# Designing a nanobody against a Campylobacter DUF2018 protein

Target, a DUF2018 domain-containing protein from Campylobacter: MDIFESSPRQKFFDIIFNANQNIVETEIENLLIEFVHLKKTLKDKELTISNLDNEAIQDELNDIFIQLSSNILSNSE

Starting nanobody, numbered sequentially along the chain: QVQLQESGGGLVQSGGSLRLSCAASRNTSSIFVMGWYRQAPGNQRELVASILYGVITDYVDSVKGRFTISRDIAENTVYLQMNSLNPEDTAVYYCKGAEPGKNGNIHYWGKGTQVTVSS

Backbone model:
Amino acid sequence: MDIFESSPRQKFFDIIFNANQNIVETEIENLLIEFVHLKKTLKDKELTISNLDNEAIQDELNDIFIQLSSNILSNSE
Amino acid sequence: QVQLQESGGGLVQSGGSLRLSCAASRNTSSIFVMGWYRQAPGNQRELVASILYGVITDYVDSVKGRFTISRDIAENTVYLQMNSLNPEDTAVYYCKGAEPGKNGNIHYWGKGTQVTVSS
């Protein structure tokens, strides 16, 4: 498989299903904790969430897939 | 769009060392994989080394133990340290990167830098 054709989404899920469970759980819980903080901050400031178009969502998701994959792989060394 | 620019090529004696650099024209955090290819006259371009997510390195067998790829994401640069060079390493070396796009990955190539290893 050509490594330059790999999909960040597909690679992220391959990593999730094959990496050490404790490392994956820690990384996912860190993300969820950050989400909780963001939700509380938005609620406290009485802010609402803006809509993003599908293209913008996919760009942001790819960045997150890349970041989480890198974190998991770095901790699995 | 990203422009990749190689530097560090040149003429070196067998047994010598060179360090190739590939600088990108903008922040490369979305470029999840980078690598070095080389092409000698009459041959197809071959992948020499790659670095995935800044972590996972891989090398073609003929350079293992002699070449090291590394990436400095803060400086938007990837390096290839080439030690114990021999004449069979003579080639034009190309930097490559890929990032996600709307319809699959977008690929970026440098213009290449000549490496010549004399006997």
């Amino acid at each position: 498989m050509d490594i330059f054709e790999s999909s960040p989404r597909q690679k992220f899920f391959d990593i999730i299903f094959n990496a050490n469970q404790n490392i994956v759980e820690t990384e996912i819980e860190n993300l969820l904790i950050e989400f909780v903080h963001l939700k509380k901050t938005l609620k406290d400031k009485e802010l609402t969430i803006s809509n993003l178009d599908n293209e913008a969502i996919q760009d942001e998701l790819n960045d997150i897939f890349i970041q989480l994959s890198s974190n998991i792989l770095s901790n699995s060394e | 769009q990203v422009q990749l620019q190689e530097s560090g090529g040149g003429l070196v004696q067998s047994g010598g060392s060179l360090r190739l650099s590939c600088a990108a024209s903008r922040n490369t955090s979305s470029i999840f994989v980078m690598g070095w290819y080389r092409q000698a006259p009459g041959n197809q371009r071959e992948l020499v080394a790659s670095i995935l997510y800044g972590v996972i390195t891989d090398y073609v067998d003929s350079v293992k133990g002699r070449f090291t790829i590394s990436r400095d994401i803060a400086e938007n640069t990837v390096y290839l340290q080439m030690n114990s060079l021999n004449p069979e390493d003579t080639a034009v070396y190309y930097c490559k990167g890929a990032e996600p796009g709307k319809n699959g990955n977008i690929h970026y190539w440098g213009k290449g830098t000549q490496v010549t290893v004399s006997s």

All structures and binding effects described here are computed predictions, not laboratory measurements.

## Around the target's N-terminal loop

What does K96W, in the nanobody's CDR3, do to the starting design?

Prediction: Affinity falls. The original K96 lies against the target's F4, but the mutant cannot be placed on the target with confidence. A rigid tryptophan may not fit where the flexible lysine chain does. The starting design remains the current lead.

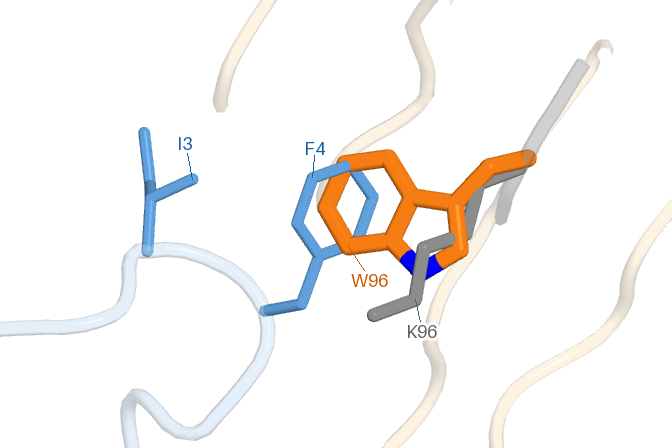
K96W is overlaid on the lead's pose near target I3 and F4, with the old side chain gray, the new one orange and target residues blue. These views use one predicted model apiece and draw its polar contacts as dashes; only those that persist from model to model count as bonds in the text.

How does N105D, also in CDR3, fare?

Prediction: It is expected to hurt. N105 hydrogen-bonds to the backbone of target F4 and S6, and the mutant has no reliable pose. Aspartate is similar in shape but lacks the amide's hydrogen-bond donor, and its charge may be unwelcome near the target's E5.

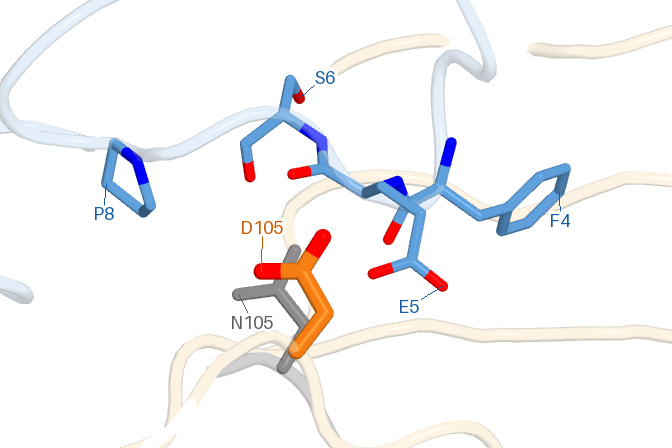
N105D is overlaid on the lead's pose beside target F4, E5, S6 and P8.

What follows from pairing S50L in CDR2 with H107G in CDR3?

Prediction: The mutant is less likely to bind, by the model, and its placement is uncertain. S50 only grazes target I3, whereas H107 rests on target F4 and E5, hydrogen-bonding to E5 and the F4 backbone. Losing the histidine side chain is a plausible cause, though the larger leucine could also interfere.

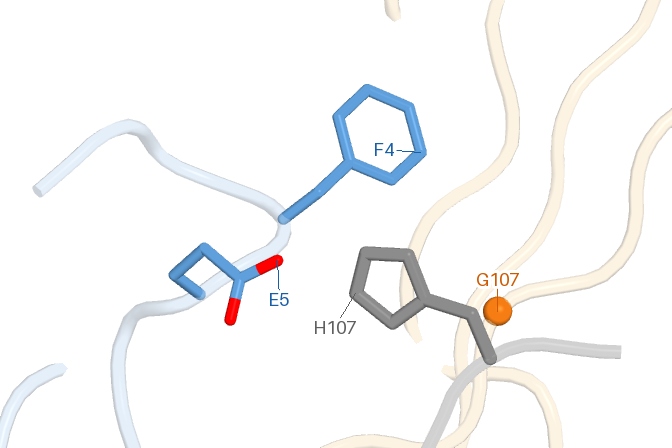
H107G is shown with target F4 and E5.

What about V33E in CDR1 together with P100K in CDR3?

Prediction: The pair is predicted to be harmful. V33 sits against target I3 and F4, and P100 against target P8, N62 and I66. No dependable complex emerges once both are replaced. Each mutation puts a charge on a largely nonpolar patch, and losing proline may also loosen CDR3, so either could be responsible.

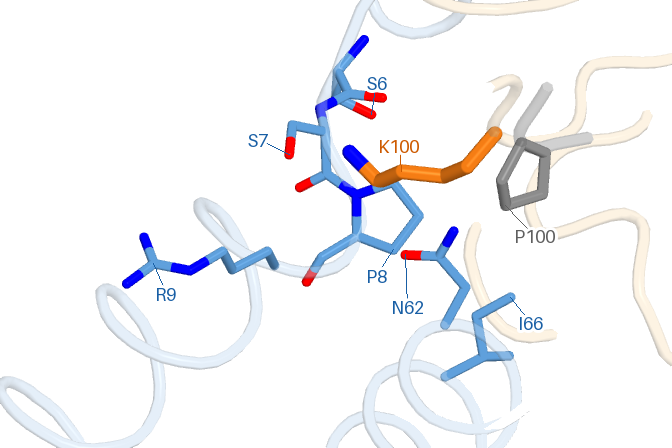
P100K is overlaid on the lead's pose near target P8, N62 and I66.

How does K96H in CDR3 compare with the current lead?

Prediction: It is predicted to bind more weakly. As with tryptophan, the model cannot settle on a pose. Histidine is much smaller, so bulk alone is an unlikely explanation. Lysine's reach, flexibility or charge may matter beside target F4.

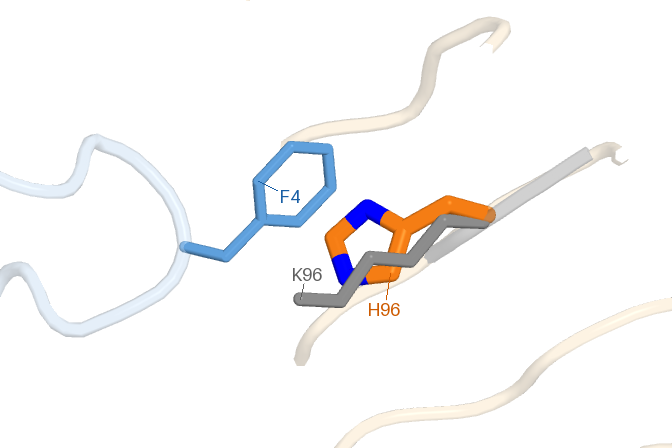
K96H is overlaid on the lead's pose next to target F4.

## The aromatic contacts and their surroundings

What happens with F32S in CDR1 and Y53R in CDR2?

Prediction: Affinity drops. In the lead, F32 covers target P8 and I66, while Y53 spreads across target K11, I66, S69, S70 and L73. The mutant lacks both rings and has no trustworthy pose. Polar replacements probably cover this helical surface poorly, although their separate effects are unknown.

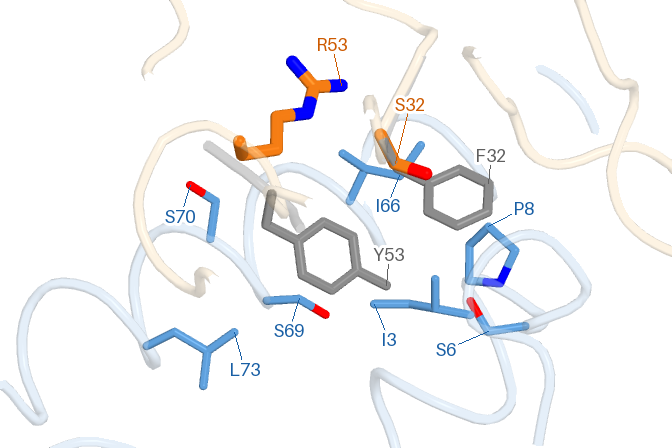
Y53R and F32S are overlaid on the lead's pose near target P8, I66, S69, S70 and L73.

What is the effect of G35S in CDR1?

Prediction: The mutation is expected to hurt. G35 makes only glancing contact with target F4, yet adding a small side chain leaves the binding mode unresolved. Glycine may be useful here because it leaves room for the target's ring.

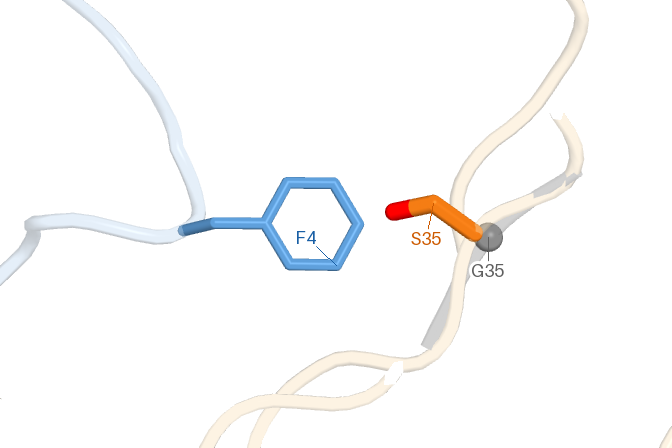
G35S is overlaid on the lead's pose beside target F4.

How does the nanobody respond to N105R in CDR3?

Prediction: It becomes less likely to bind, by the model, with no convincing pose. Arginine can donate hydrogen bonds, but it is probably too long to reproduce those from N105 to the backbone of target F4 and S6. Taken with N105D, this suggests that a short, neutral amide suits the position.

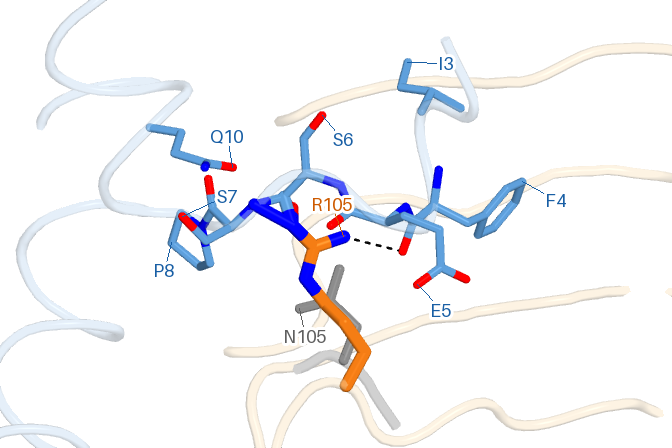
N105R is shown along target residues I3 to P8.

What comes of combining S50Q in CDR2 with K96H in CDR3?

Prediction: Weaker binding is predicted. The lead's S50 brushes target I3 and its K96 leans on target F4, but the mutant's contacts cannot be assigned reliably. K96H is already unfavorable alone, and glutamine at position 50 does not rescue it.

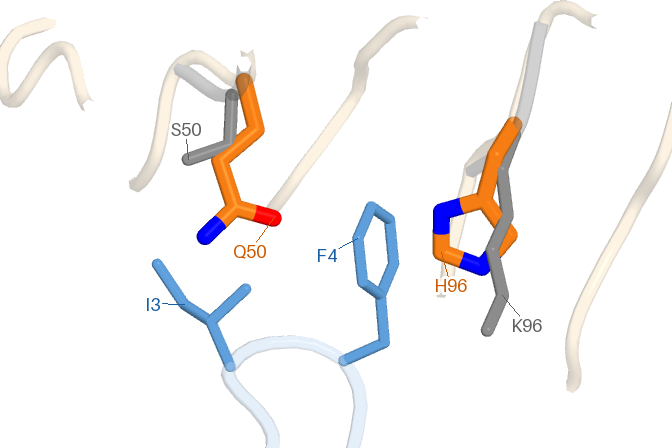
K96H and S50Q are overlaid on the lead's pose near target I3 and F4.

Where does G35R in CDR1 leave the design?

Prediction: Affinity falls, and the model finds no clear docking position. A long, charged side chain replaces the glycine that borders target F4. Since serine is also unfavorable, lack of space is a simpler explanation than charge.

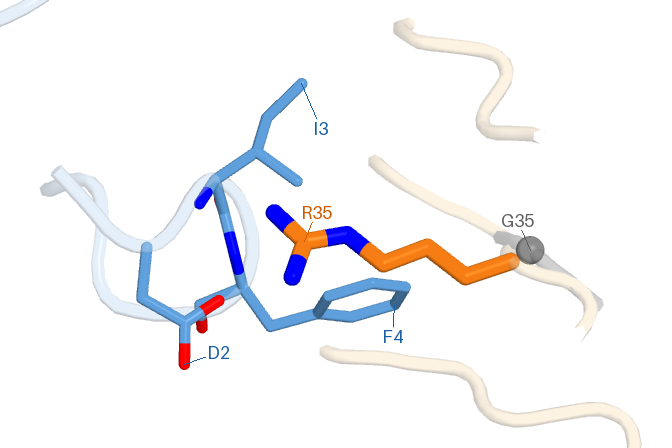
G35R is overlaid on the lead's pose near target D2, I3 and F4.

What do S29V in CDR1 and N105R in CDR3 do together?

Prediction: They are predicted to be harmful. S29 just reaches target I66, and N105 bonds to the target's loop backbone, but the mutant's pose is too uncertain to read. N105R could account for this alone, so little is learned about valine. The starting design is still the current lead.

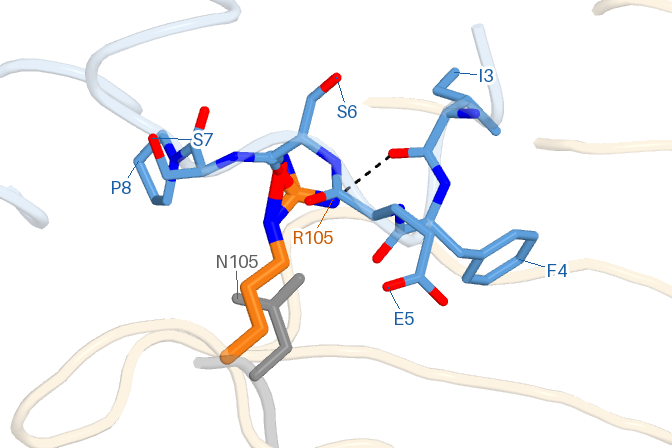
N105R is shown beside target F4, E5, S6 and their neighbors.

## The helical face and the base of CDR3

What does S30R in CDR1 change?

Prediction: Affinity rises sharply. Serine hardly meets target I66, whereas arginine forms salt bridges with target D59 and D63. These acids lie about a helical turn apart, and a long, positive side chain can reach both, which probably explains the gain. Elsewhere, the nanobody's F32 picks up target K11, while H107 loses its hydrogen bond to target E5. This mutant becomes the current lead.

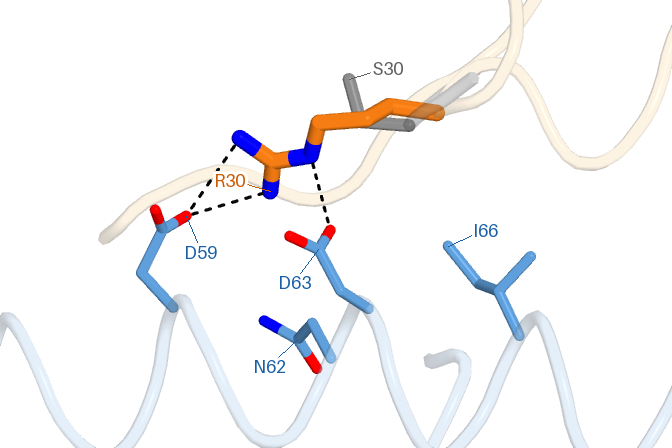
S30R is shown with target D59, N62, D63 and I66.

How do Y53F in CDR2 and E99R in CDR3 affect the current lead?

Prediction: The mutant is predicted to bind more tightly, and both mutations are kept. F53 retains the tyrosine's contacts with target K11, I15, I66, S69, S70 and L73, and adds a backbone hydrogen bond to S70. Position 99 has no persistent target contact before or after.

Nearby, the nanobody's R30 settles against target D63, F32 trades target K11 for S6, and H107 regains its bond to target E5. Dropping the hydroxyl may seat the ring better, and reversing the charge at 99 may suit this acidic target, but neither mutation is tested alone.

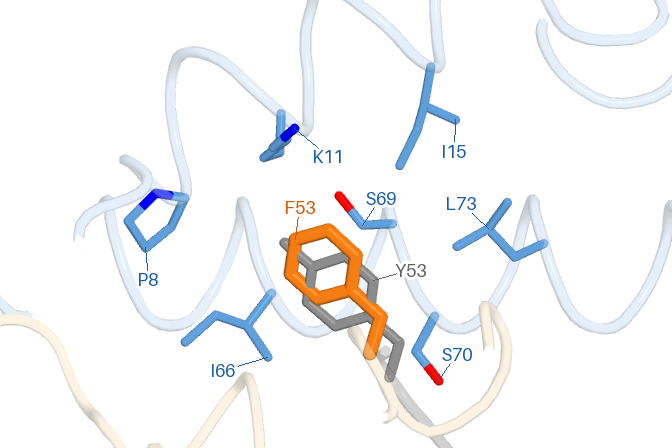
Y53F is shown among target K11, I15, I66, S69, S70 and L73.

What is the result of G97L in CDR3?

Prediction: It is expected to hurt. Leucine, like glycine, only skims target F4, so its extra size adds no real packing. The nanobody's F32 gains target S7, but the hydrogen bonds from F53 to target S70 and from H107 to target E5 disappear. Replacing glycine may shift the loops indirectly, and the mutation is not kept.

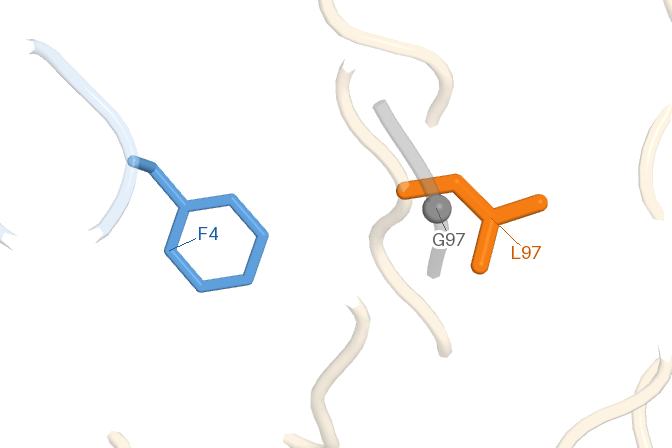
G97L is shown next to target F4.

## CDR2 and the target's C-terminal helix

How does G35M in CDR1 fare alongside V55Y in CDR2?

Prediction: The mutant is much less likely to bind, by the model, and has no credible pose. In the lead, G35 borders target F4 and V55 rests on target L73. Methionine may crowd F4, in line with the other replacements of G35, but tyrosine could also be too large for its site.

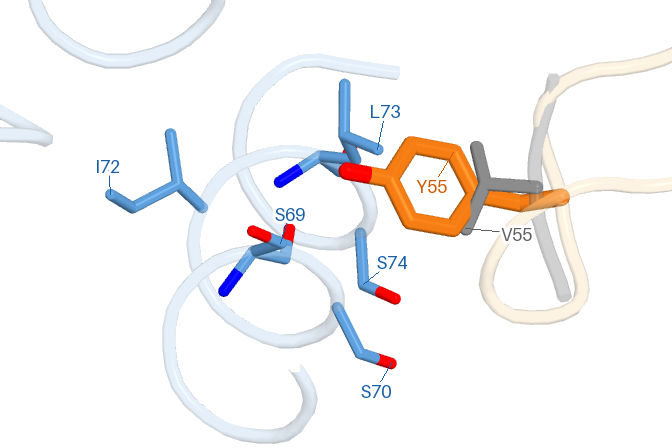
V55Y is overlaid on the lead's pose near target S69, S70, I72, L73 and S74.

What does F53N do in CDR2?

Prediction: Affinity falls steeply. Asparagine keeps only the contact with target S70, giving up K11, I15, I66, S69, L73 and the backbone hydrogen bond. The nanobody's F32 moves from target S6 to K11, and H107 gains packing on target F4 but loses its bond to E5. A small polar side chain apparently cannot replace a ring that spans the target's helices.

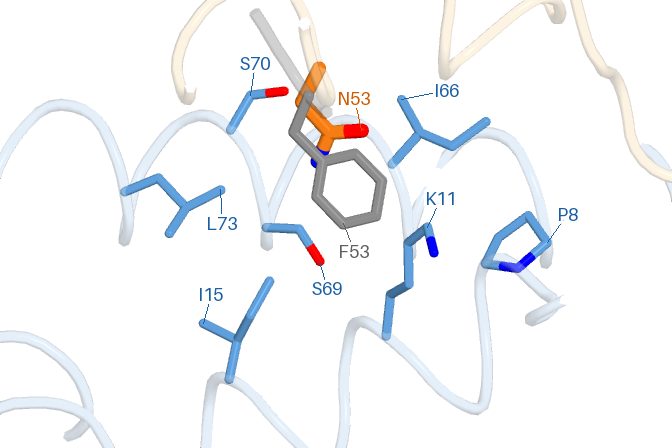
F53N is shown with target K11, I15, I66, S69, S70 and L73.

What about I56R, further along CDR2?

Prediction: It is predicted to be helpful and joins the current lead. Arginine lies against target L73 as isoleucine does, presumably using the nonpolar part of its chain, and forms no salt bridge.

Elsewhere, R30 gains packing on target D59, F32 exchanges target S6 for K11, and N105 bonds to the backbone of target E5. P100 loses target I66, and H107 loses its bond to E5. These mixed shifts do not clearly explain the gain, though added positive charge may contribute.

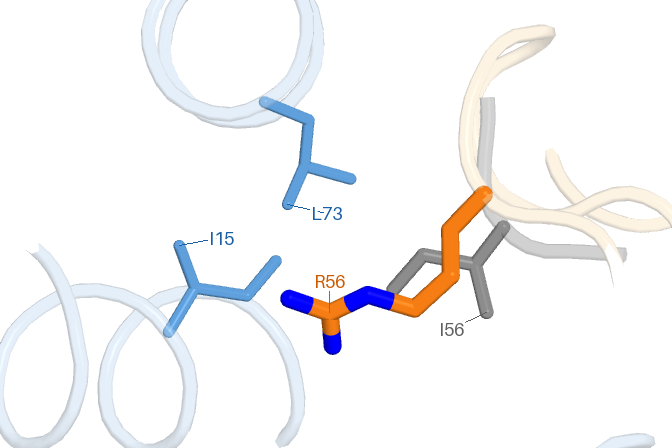
I56R is shown with target I15 and L73.

What happens when CDR2 carries both F53Y and R56Y?

Prediction: Much weaker binding is predicted. Y53 holds on to target I66, S69, S70 and L73 but loses K11, I15 and the backbone hydrogen bond. Y56 scarcely reaches target L73, and the nanobody's A98 comes away from target F4. An earlier lead reaches K11 and I15 with tyrosine at 53, so the loss may reflect R56Y or the combination. Neither mutation is kept.

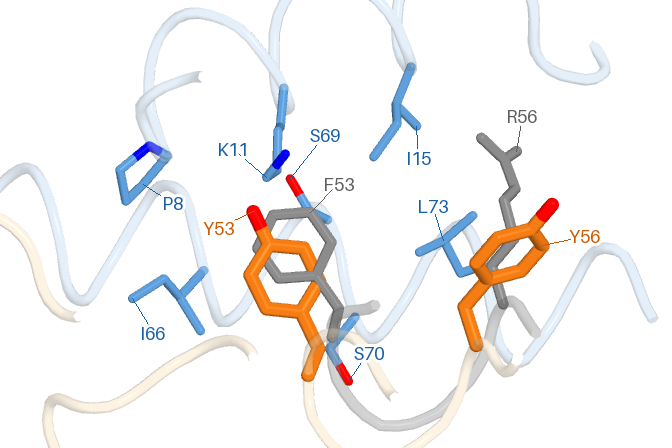
F53Y and R56Y are shown near target K11, I15, I66, S70 and L73.

## What this target wants from a binder

The best design carries S30R, Y53F, I56R and E99R. It is predicted to bind much more tightly than the starting nanobody, with moderate confidence in the modelled interface.

Final nanobody: QVQLQESGGGLVQSGGSLRLSCAASRNTSRIFVMGWYRQAPGNQRELVASILFGVRTDYVDSVKGRFTISRDIAENTVYLQMNSLNPEDTAVYYCKGARPGKNGNIHYWGKGTQVTVSS

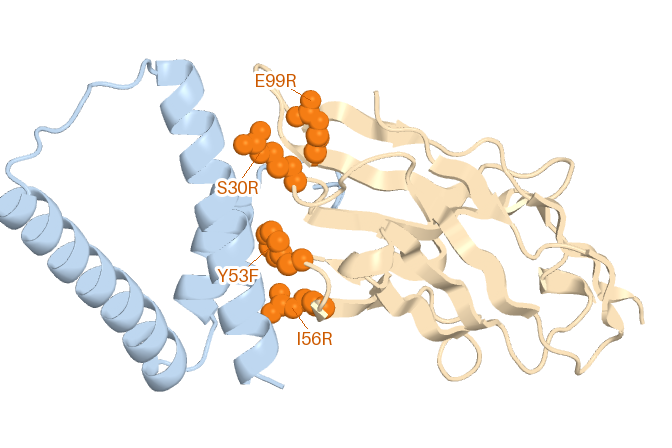
The final complex shows the target in pale blue and the nanobody in pale orange, with mutated side chains as orange spheres.

On the target's helices, the predictions favor arginine at nanobody position 30, facing D59 and D63, and a ring at 53, with phenylalanine in the best design. They favor arginine at 56 against target L73. The nanobody also retains F32 and P100 around target P8, V55 on target L73, and a salt bridge from K102 to target E55. R99 is carried along without evidence of its own contribution.

At the target's N-terminal loop, the predictions favor keeping nanobody V33, Y37, K96 and A98 around F4, with N105 and H107 bonding to the loop's backbone. They argue against side chains at G35, leucine at 97, tryptophan or histidine at 96, charged replacements for N105, and a small polar residue at 53.